Researcher: The antibody Fv covers the acidic end of a helix, the loop that follows it and a neighbouring patch with a tyrosine, all on a Halobacterial output domain-containing protein from Halobacteria.

Target: MTLHTTHRSSPVVPRIIELIAEADGVDPTSMTPPLADVVDPDALNELIEHGTDDADRTFEVRFSYRGYEVVVTDDGDVSLE

Starting design: VH: QVQLQESGPGLVAPSQSLSITCTVSGFSLTIHALNWVRQPPGKGLEWLGMIKANGYADYNSALKSRLSISKDNSKSQVFLKMNSLHTDDTARYYCARARGGPFAYWGQGTTVTVSS VL: DIVLTQSPASLSASVGETVTITCRASGNIDNKLAWYQQKQGKSPQLLVYYASSLADGVPSRFSGSGSGTQYSLKINSLQPDDFGSYYCQHNDEFPYTFGGGTKLEIK

Co-folded model of the target and the binder:
Amino acid sequence: MTLHTTHRSSPVVPRIIELIAEADGVDPTSMTPPLADVVDPDALNELIEHGTDDADRTFEVRFSYRGYEVVVTDDGDVSLE
Amino acid sequence: QVQLQESGPGLVAPSQSLSITCTVSGFSLTIHALNWVRQPPGKGLEWLGMIKANGYADYNSALKSRLSISKDNSKSQVFLKMNSLHTDDTARYYCARARGGPFAYWGQGTTVTVSS
Amino acid sequence: DIVLTQSPASLSASVGETVTITCRASGNIDNKLAWYQQKQGKSPQLLVYYASSLADGVPSRFSGSGSGTQYSLKINSLQPDDFGSYYCQHNDEFPYTFGGGTKLEIK
């Protein structure tokens, strides 16, 4: 059984943190600066959750964190560039 | 499934350079960092360094002047180079991948003997 | 750099006994400590992460504990398959370091 739906139903901020922790090979609780220094985590989570319900609009959120360009699409996908 | 395999020269002369390749499968080096660890015969484990997904490396401070870690993402390979070898560099060399910090996945290791 | 001091360096115990191995860190590592088992001629295997969480497939007779700078691995009801070497490692900040190891021999 594959649980692919957890990405779509999960808040985006924890997924960003885990992705960068794996990229840097570090414990996610050791990451500095905190993500909150770069973006408002609650606002980002709410924006993506709300945006996935709006069929008339598409958008991306882009920001730099720990030397990666983080890209979050309105459907909740997270990637590093 | 995650797999790591080291390949090295076996025997190398002192003062020469060591090159070891770690070939990985089941994950992408564009997403995951990769670590190197060695173990001299009958002795403990020593972390050598790591390369991040973005290509930047961190090294053991005592060995930093002699070490270089690089990678080729398209070949799924990470390379360890160590210069100015001494007989004390005789060891089994491992590559390892972390999961949330600790090293959950290890290669089988390759033995390198530094001898004249 | 954080130095991890393991003790004892070696010990012998009988099947069925309970043993405890300790790992002292030179600074606070905030429970970011792992324990590995290594059998002769094999790669290390993760036993415990985050000081006290068991890795998948590890028997419950293994347990980790501790905080701050003081950590322990306990093995209850020692089995013949448990002999080998044990290492602690921290992953709080680079450079990551290992303890010196503990060789466990079964009488």

Numbering is sequential along each chain, with no antibody scheme.

Modeller: The structures and outcomes are all computed, so each verdict comes from a prediction rather than an assay. Each mutant is compared with the working design, the best so far.

Researcher: Take heavy-chain R97V and G100D with light-chain D92S. R97 grazes target E22, while G100 and D92 make backbone hydrogen bonds to target E22 and S30 respectively. Would these mutations be expected to raise or lower binding?

Modeller: Lower it, most likely. No reliable pose emerges, but removing a positive charge and adding a negative one beside target E22 may be unfavourable.

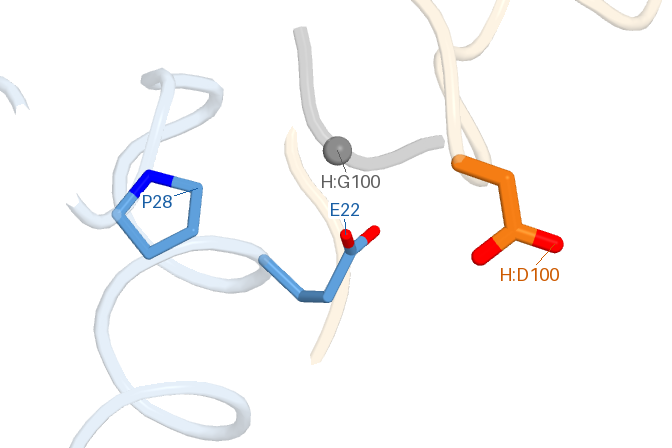
Heavy-chain G100D is overlaid on the earlier pose, with the old residue gray, the new one orange and target E22 and P28 blue. Dashes in these pictures mark polar contacts in a single prediction; a bond that most other predictions lack is treated as absent in the text.

Researcher: Heavy-chain A53 rests against target A23 and shares a backbone hydrogen bond with it, and heavy-chain R99 skims target E22. Light-chain K32 lies against target D27 and hydrogen-bonds to T29 and S30. Where should a mutant with A53L, R99Y and K32R rank?

Modeller: Far below the working design, by prediction. Its placement is uncertain, though leucine might crowd the close backbone approach that alanine allows.

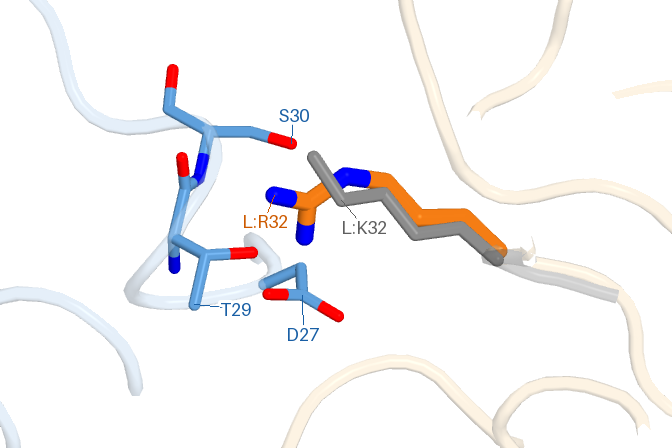
Light-chain K32R is overlaid on the earlier pose near target D27, T29 and S30.

Researcher: Heavy-chain M50 lightly contacts target D24 and G25, and heavy-chain N54 leans on target Y68. Are M50N and N54F together a gain, a loss or a wash?

Modeller: A large predicted loss. An aromatic ring beside a tyrosine sounds reasonable, but without a dependable pose the contacts cannot explain the result.

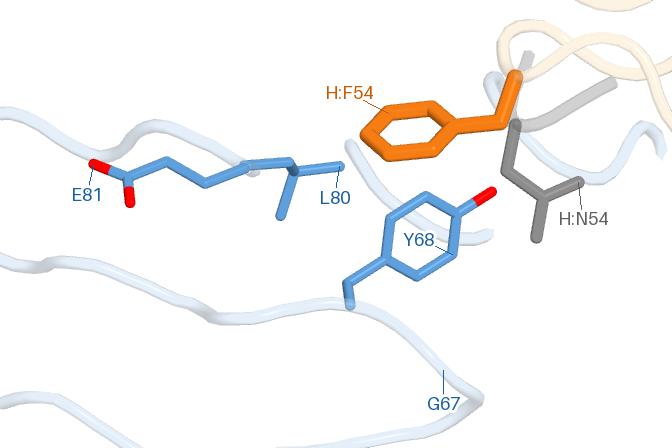
Heavy-chain N54F is shown with target G67, Y68, L80 and E81.

Researcher: Does heavy-chain R97P with light-chain Y96W improve the fit? R97 sits at the fringe of target E22, and Y96 hydrogen-bonds to the backbone of target G25.

Modeller: No, modelled binding worsens, and the new contacts are unresolved. Tryptophan lacks tyrosine's hydroxyl, and proline could distort the base of CDR-H3, so either may contribute.

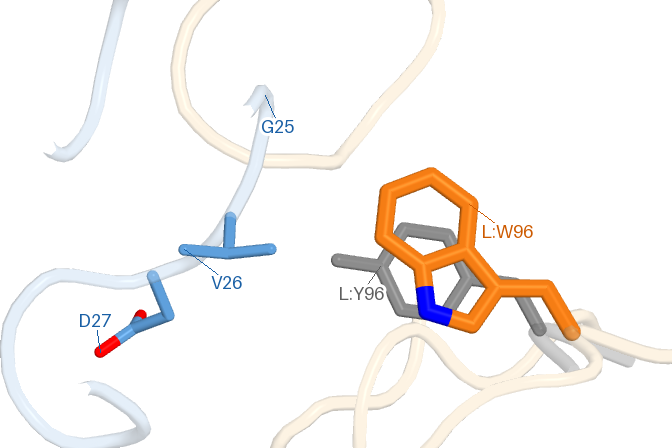
Light-chain Y96W is shown with target G25, V26 and D27.

Researcher: Heavy-chain I31 bonds backbone to backbone with target A23, heavy-chain N54 meets target Y68, and light-chain F94 covers target V26. If the working design acquires I31L, N54R and F94W, which way does binding move?

Modeller: Sharply downward, the prediction says. The mutant has no trustworthy pose. The larger arginine and tryptophan may be hard to accommodate, but that is conjecture.

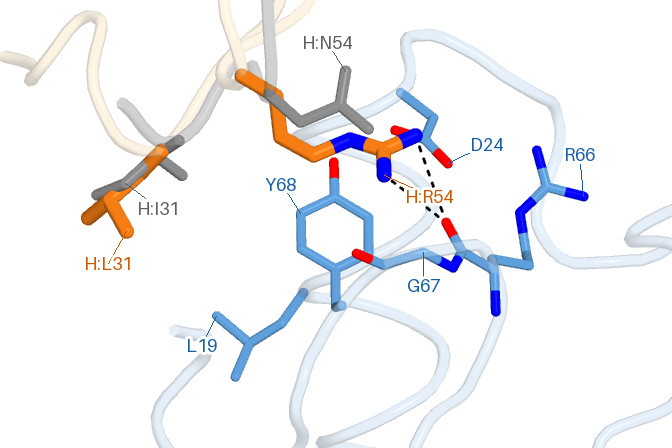
Heavy-chain N54R and I31L are shown with target L19, D24, R66, G67 and Y68.

Researcher: Heavy-chain I31 and A33 pair with the backbones of target A23 and E22 respectively, and light-chain K32 reaches target D27, T29 and S30. Does a mutant with I31V, A33T and K32T bind more tightly?

Modeller: No, it is predicted to bind much less tightly, with no clear placement. Threonine may be too bulky at heavy-chain 33, or too short to replace the light-chain lysine.

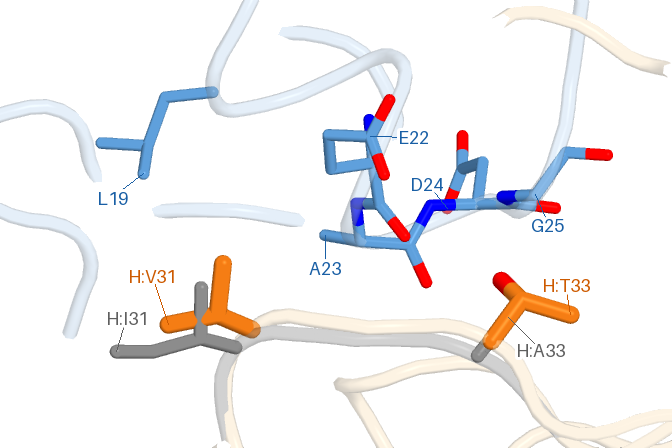
Heavy-chain I31V and A33T are overlaid on the earlier pose near target L19 and E22 through G25.

Researcher: Heavy-chain G101 brushes target V26 and D27, and light-chain Y96 bonds to target G25. Should G101S with Y96A raise or lower binding?

Modeller: Lower it, as modelled. The pose is uncertain, but alanine cannot supply tyrosine's side-chain hydrogen bond, and the heavy-chain loop may need glycine's flexibility.

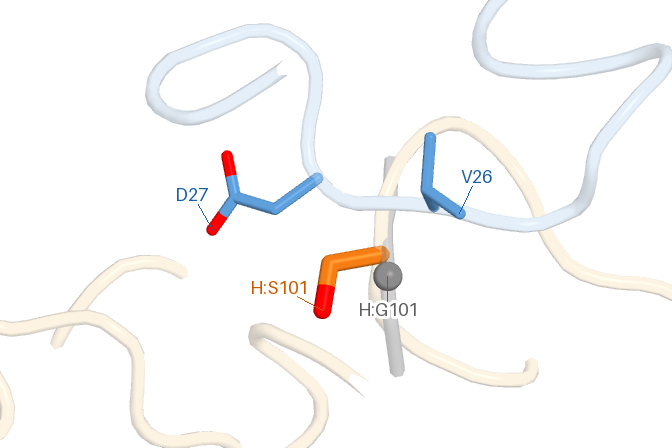
Heavy-chain G101S is shown with target V26 and D27.

Researcher: How does heavy-chain H32Y with light-chain F94Y rank? H32 touches and hydrogen-bonds to target E22, and F94 sits against target V26.

Modeller: About level with the working design in predicted binding. Y32 still touches target E22 but loses the hydrogen bond, while Y94 contacts target G25 and V26 and bonds to the G25 backbone. The effects may cancel. The starting sequence remains the working design.

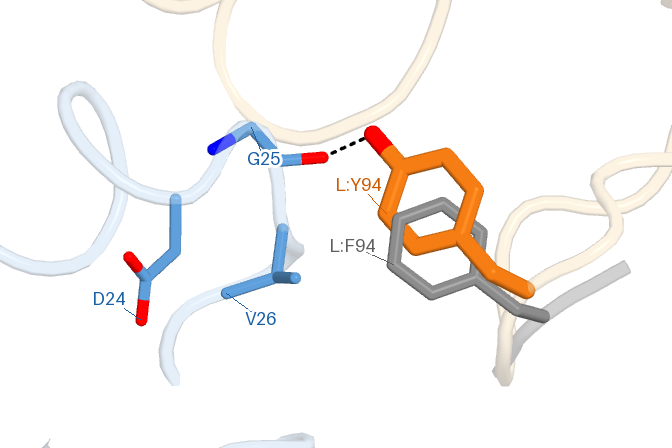
Light-chain F94Y is shown with target D24, G25 and V26.

Researcher: Heavy-chain N54 contacts target Y68, and heavy-chain G101 just reaches target V26 and D27. A quick check on N54H with G101Q: gain, loss or wash?

Modeller: A large computed loss, with no convincing pose. Glutamine may fit poorly where the loop has glycine, though the pair gives no separate verdict on histidine.

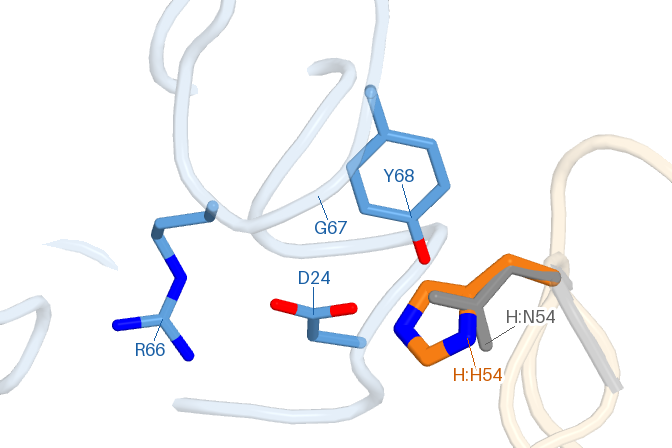
Heavy-chain N54H is overlaid on the earlier pose near target D24, R66, G67 and Y68.

Researcher: Do heavy-chain G100H and G101R improve complementarity? G100 has a backbone hydrogen bond to target E22, and G101 skirts target V26 and D27.

Modeller: No, predicted binding is far worse, and the contacts cannot be assigned. Positive charge might seem to suit an acidic surface, but two large side chains probably disrupt this glycine stretch.

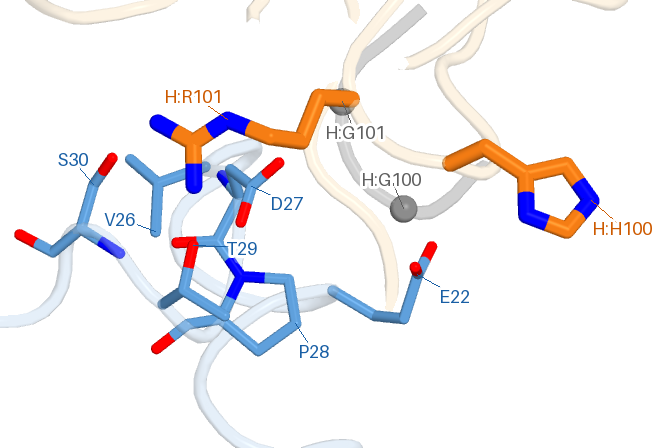
Heavy-chain G100H and G101R are overlaid on the earlier pose near target E22 and V26 through S30.

Researcher: Suppose the design acquires heavy-chain A53G and G100S with light-chain F94L. A53 touches and bonds to target A23, G100 bonds to target E22, and F94 covers target V26. Where does binding go?

Modeller: Downward, in the prediction. G53 keeps its backbone bond and adds one to target Y68, but no longer nestles against A23. S100 keeps the E22 bond, and heavy-chain M50 settles against target D24 and G25. L94 has no steady contact. The lost nonpolar contacts may outweigh the additions.

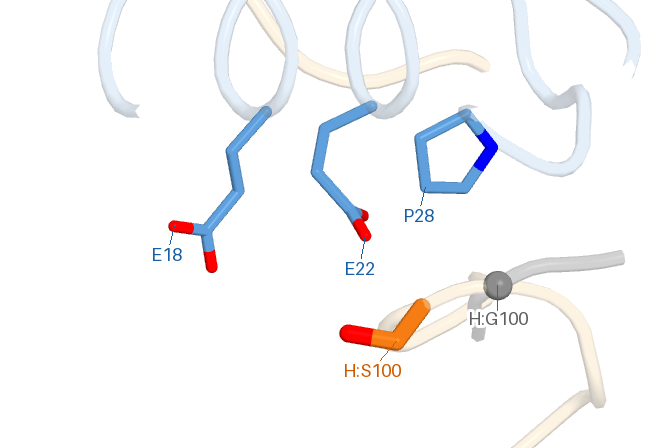
Heavy-chain G100S is shown with target E18, E22 and P28.

Researcher: Heavy-chain I31 and G100 make backbone hydrogen bonds to target A23 and E22 respectively. Does a mutant with I31T and G100S bind more tightly?

Modeller: Yes, it is predicted to. Both bonds persist, and S100 now rests against target P28. A small side chain may fill spare room there, although the more polar T31 could also contribute. Both mutations enter the working design.

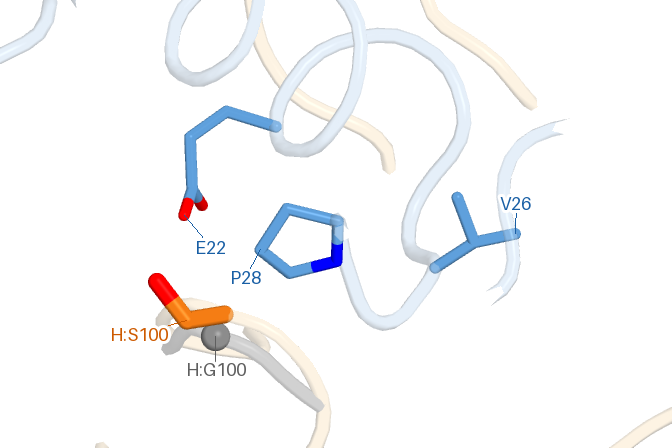
Heavy-chain G100S is shown with target E22, V26 and P28.

Researcher: In that design, light-chain N91 hydrogen-bonds to target D27. Heavy-chain R97 grazes target E22, and heavy-chain G101 grazes target V26 and D27. Would R97K, G101I and N91K raise or lower binding?

Modeller: Lower it, by prediction. K97 stays marginal, I101 meets target D27 and P28, heavy-chain M50 meets target D24, and light-chain Y50 bonds to D27. However, K91 only skims target G25 and D27, and heavy-chain S100 loses P28. The new contacts apparently fail to repay those losses.

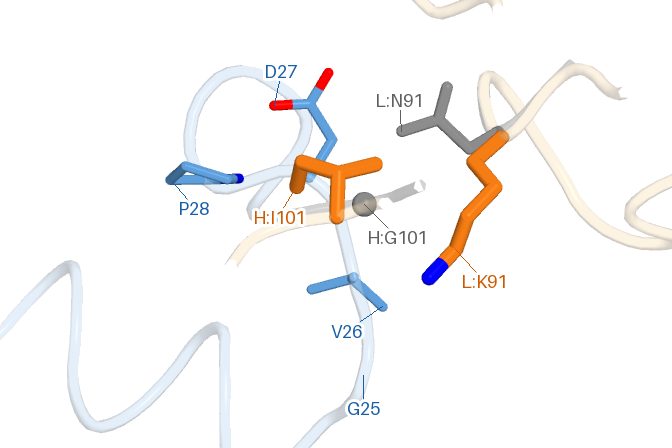
Heavy-chain G101I and light-chain N91K are shown with target G25 through P28.

Researcher: How should heavy-chain A33I and R99K with light-chain N91P rank? A33 pairs with the backbone of target E22, R99 hardly reaches that residue, and N91 bonds to target D27.

Modeller: Far below the working design, as computed, and without a reliable pose. Isoleucine may obstruct the backbone pairing, and proline lacks asparagine's hydrogen-bonding side chain.

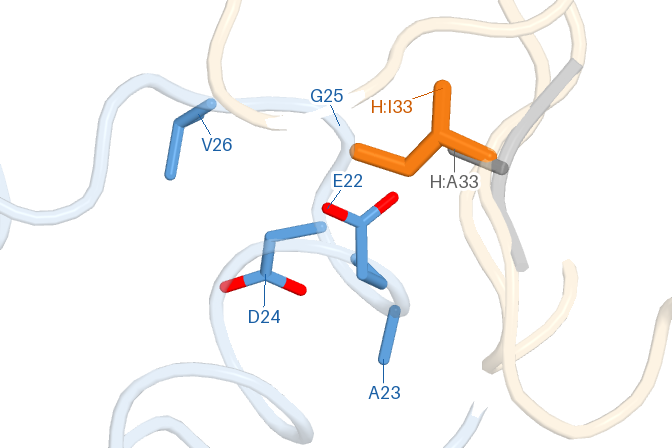
Heavy-chain A33I is overlaid on the earlier pose near target E22 through V26.

Researcher: Consider heavy-chain K52Y, N54H and R99K. K52 lies against target D24, N54 against target Y68, and R99 at the edge of target E22. Gain, loss or wash?

Modeller: A predicted gain, and all three join the working design. Y52 keeps the D24 contact, H54 meets target G67 and Y68 and bonds to the backbone of target R66, and K99 forms a salt bridge with E22.

The pose shifts too. Heavy-chain T31 and A53 lose their backbone bonds to target A23, heavy-chain A33 switches its bond from E22 to A23 and touches D24, and heavy-chain H32 gains a bond to E22. Charge pairing and broader coverage plausibly help. N54H and R99K also occur in losing mutants, so their value may depend on the accompanying mutations.

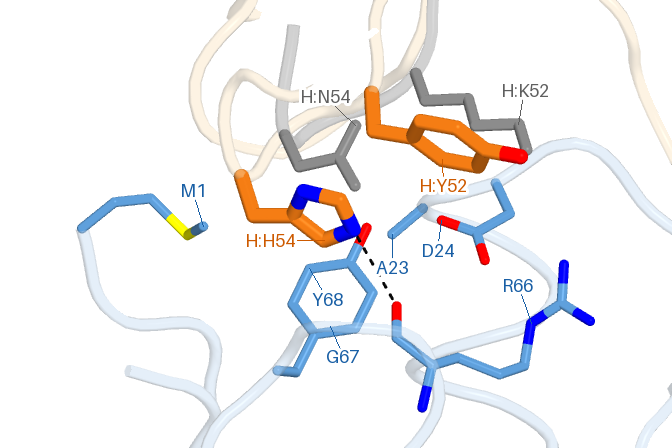
Heavy-chain N54H and K52Y are shown with target M1, A23, D24, R66, G67 and Y68.

Researcher: Heavy-chain K99 now pairs with target E22, heavy-chain G101 bonds backbone to backbone with target G25, and light-chain K32 only brushes target S30. Do K99Y, G101W and K32E improve the fit?

Modeller: No, expected binding worsens greatly, and no pose is credible. Tyrosine cannot keep the salt bridge, tryptophan may crowd the loop, and glutamate may be repelled by the acidic surface.

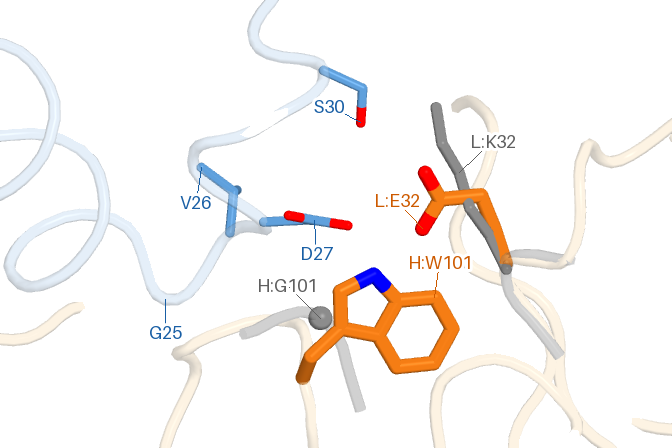
Heavy-chain G101W and light-chain K32E are overlaid on the earlier pose near target G25, V26, D27 and S30.

Researcher: Which way would heavy-chain H32N, H54G and S100L move binding? H32 bonds to target E22, H54 engages target R66 through Y68, and S100 pairs with the backbone of target G25.

Modeller: Steeply downward, as modelled. The placement is doubtful, but glycine removes the ring covering the target Y68 patch, asparagine may serve E22 less well, and leucine may be too large.

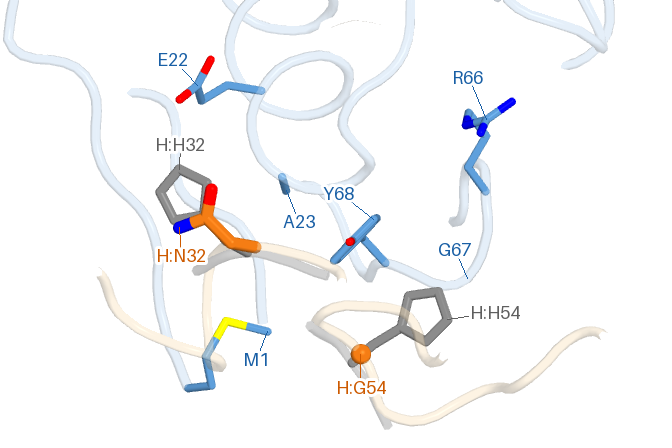
Heavy-chain H54G and H32N are overlaid on the earlier pose near target M1, E22, A23, R66, G67 and Y68.

Researcher: Which design is best overall?

Modeller: The one carrying heavy-chain I31T, K52Y, N54H, R99K and G100S. Its predicted binding is far better than the starting design's, with moderate confidence in the interface.

Final design: VH: QVQLQESGPGLVAPSQSLSITCTVSGFSLTTHALNWVRQPPGKGLEWLGMIYAHGYADYNSALKSRLSISKDNSKSQVFLKMNSLHTDDTARYYCARAKSGPFAYWGQGTTVTVSS VL: DIVLTQSPASLSASVGETVTITCRASGNIDNKLAWYQQKQGKSPQLLVYYASSLADGVPSRFSGSGSGTQYSLKINSLQPDDFGSYYCQHNDEFPYTFGGGTKLEIK

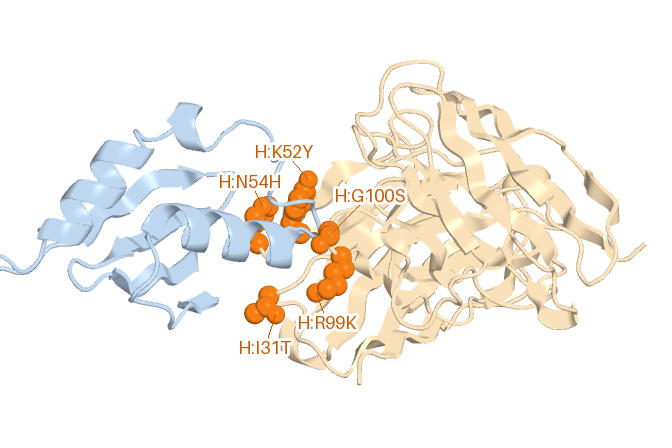
The final complex shows the target in pale blue and the binder in pale orange, with side chains that differ from the start as orange spheres.

Researcher: What does this target want from a binder?

Modeller: The predictions favor positive and hydrogen-bonding partners around target E22: salt bridges from heavy-chain R97 and K99, and a hydrogen bond from heavy-chain H32. They favor rings in CDR-H2, with heavy-chain Y52 against target D24 and heavy-chain H54 across target R66 through Y68.

Elsewhere they favor small residues that let the chains approach closely. Heavy-chain A33 pairs with the backbone of target A23, heavy-chain S100 and G101 pair with that of target G25, and heavy-chain A53 and A98 touch target Y68 and G25 respectively.

They disfavor bulk at heavy-chain 33, 53, 100 and 101, new acidic residues facing this surface, and replacement of light-chain K32, N91 or Y96. Every mutant combines mutations, so these preferences for single positions remain inferences.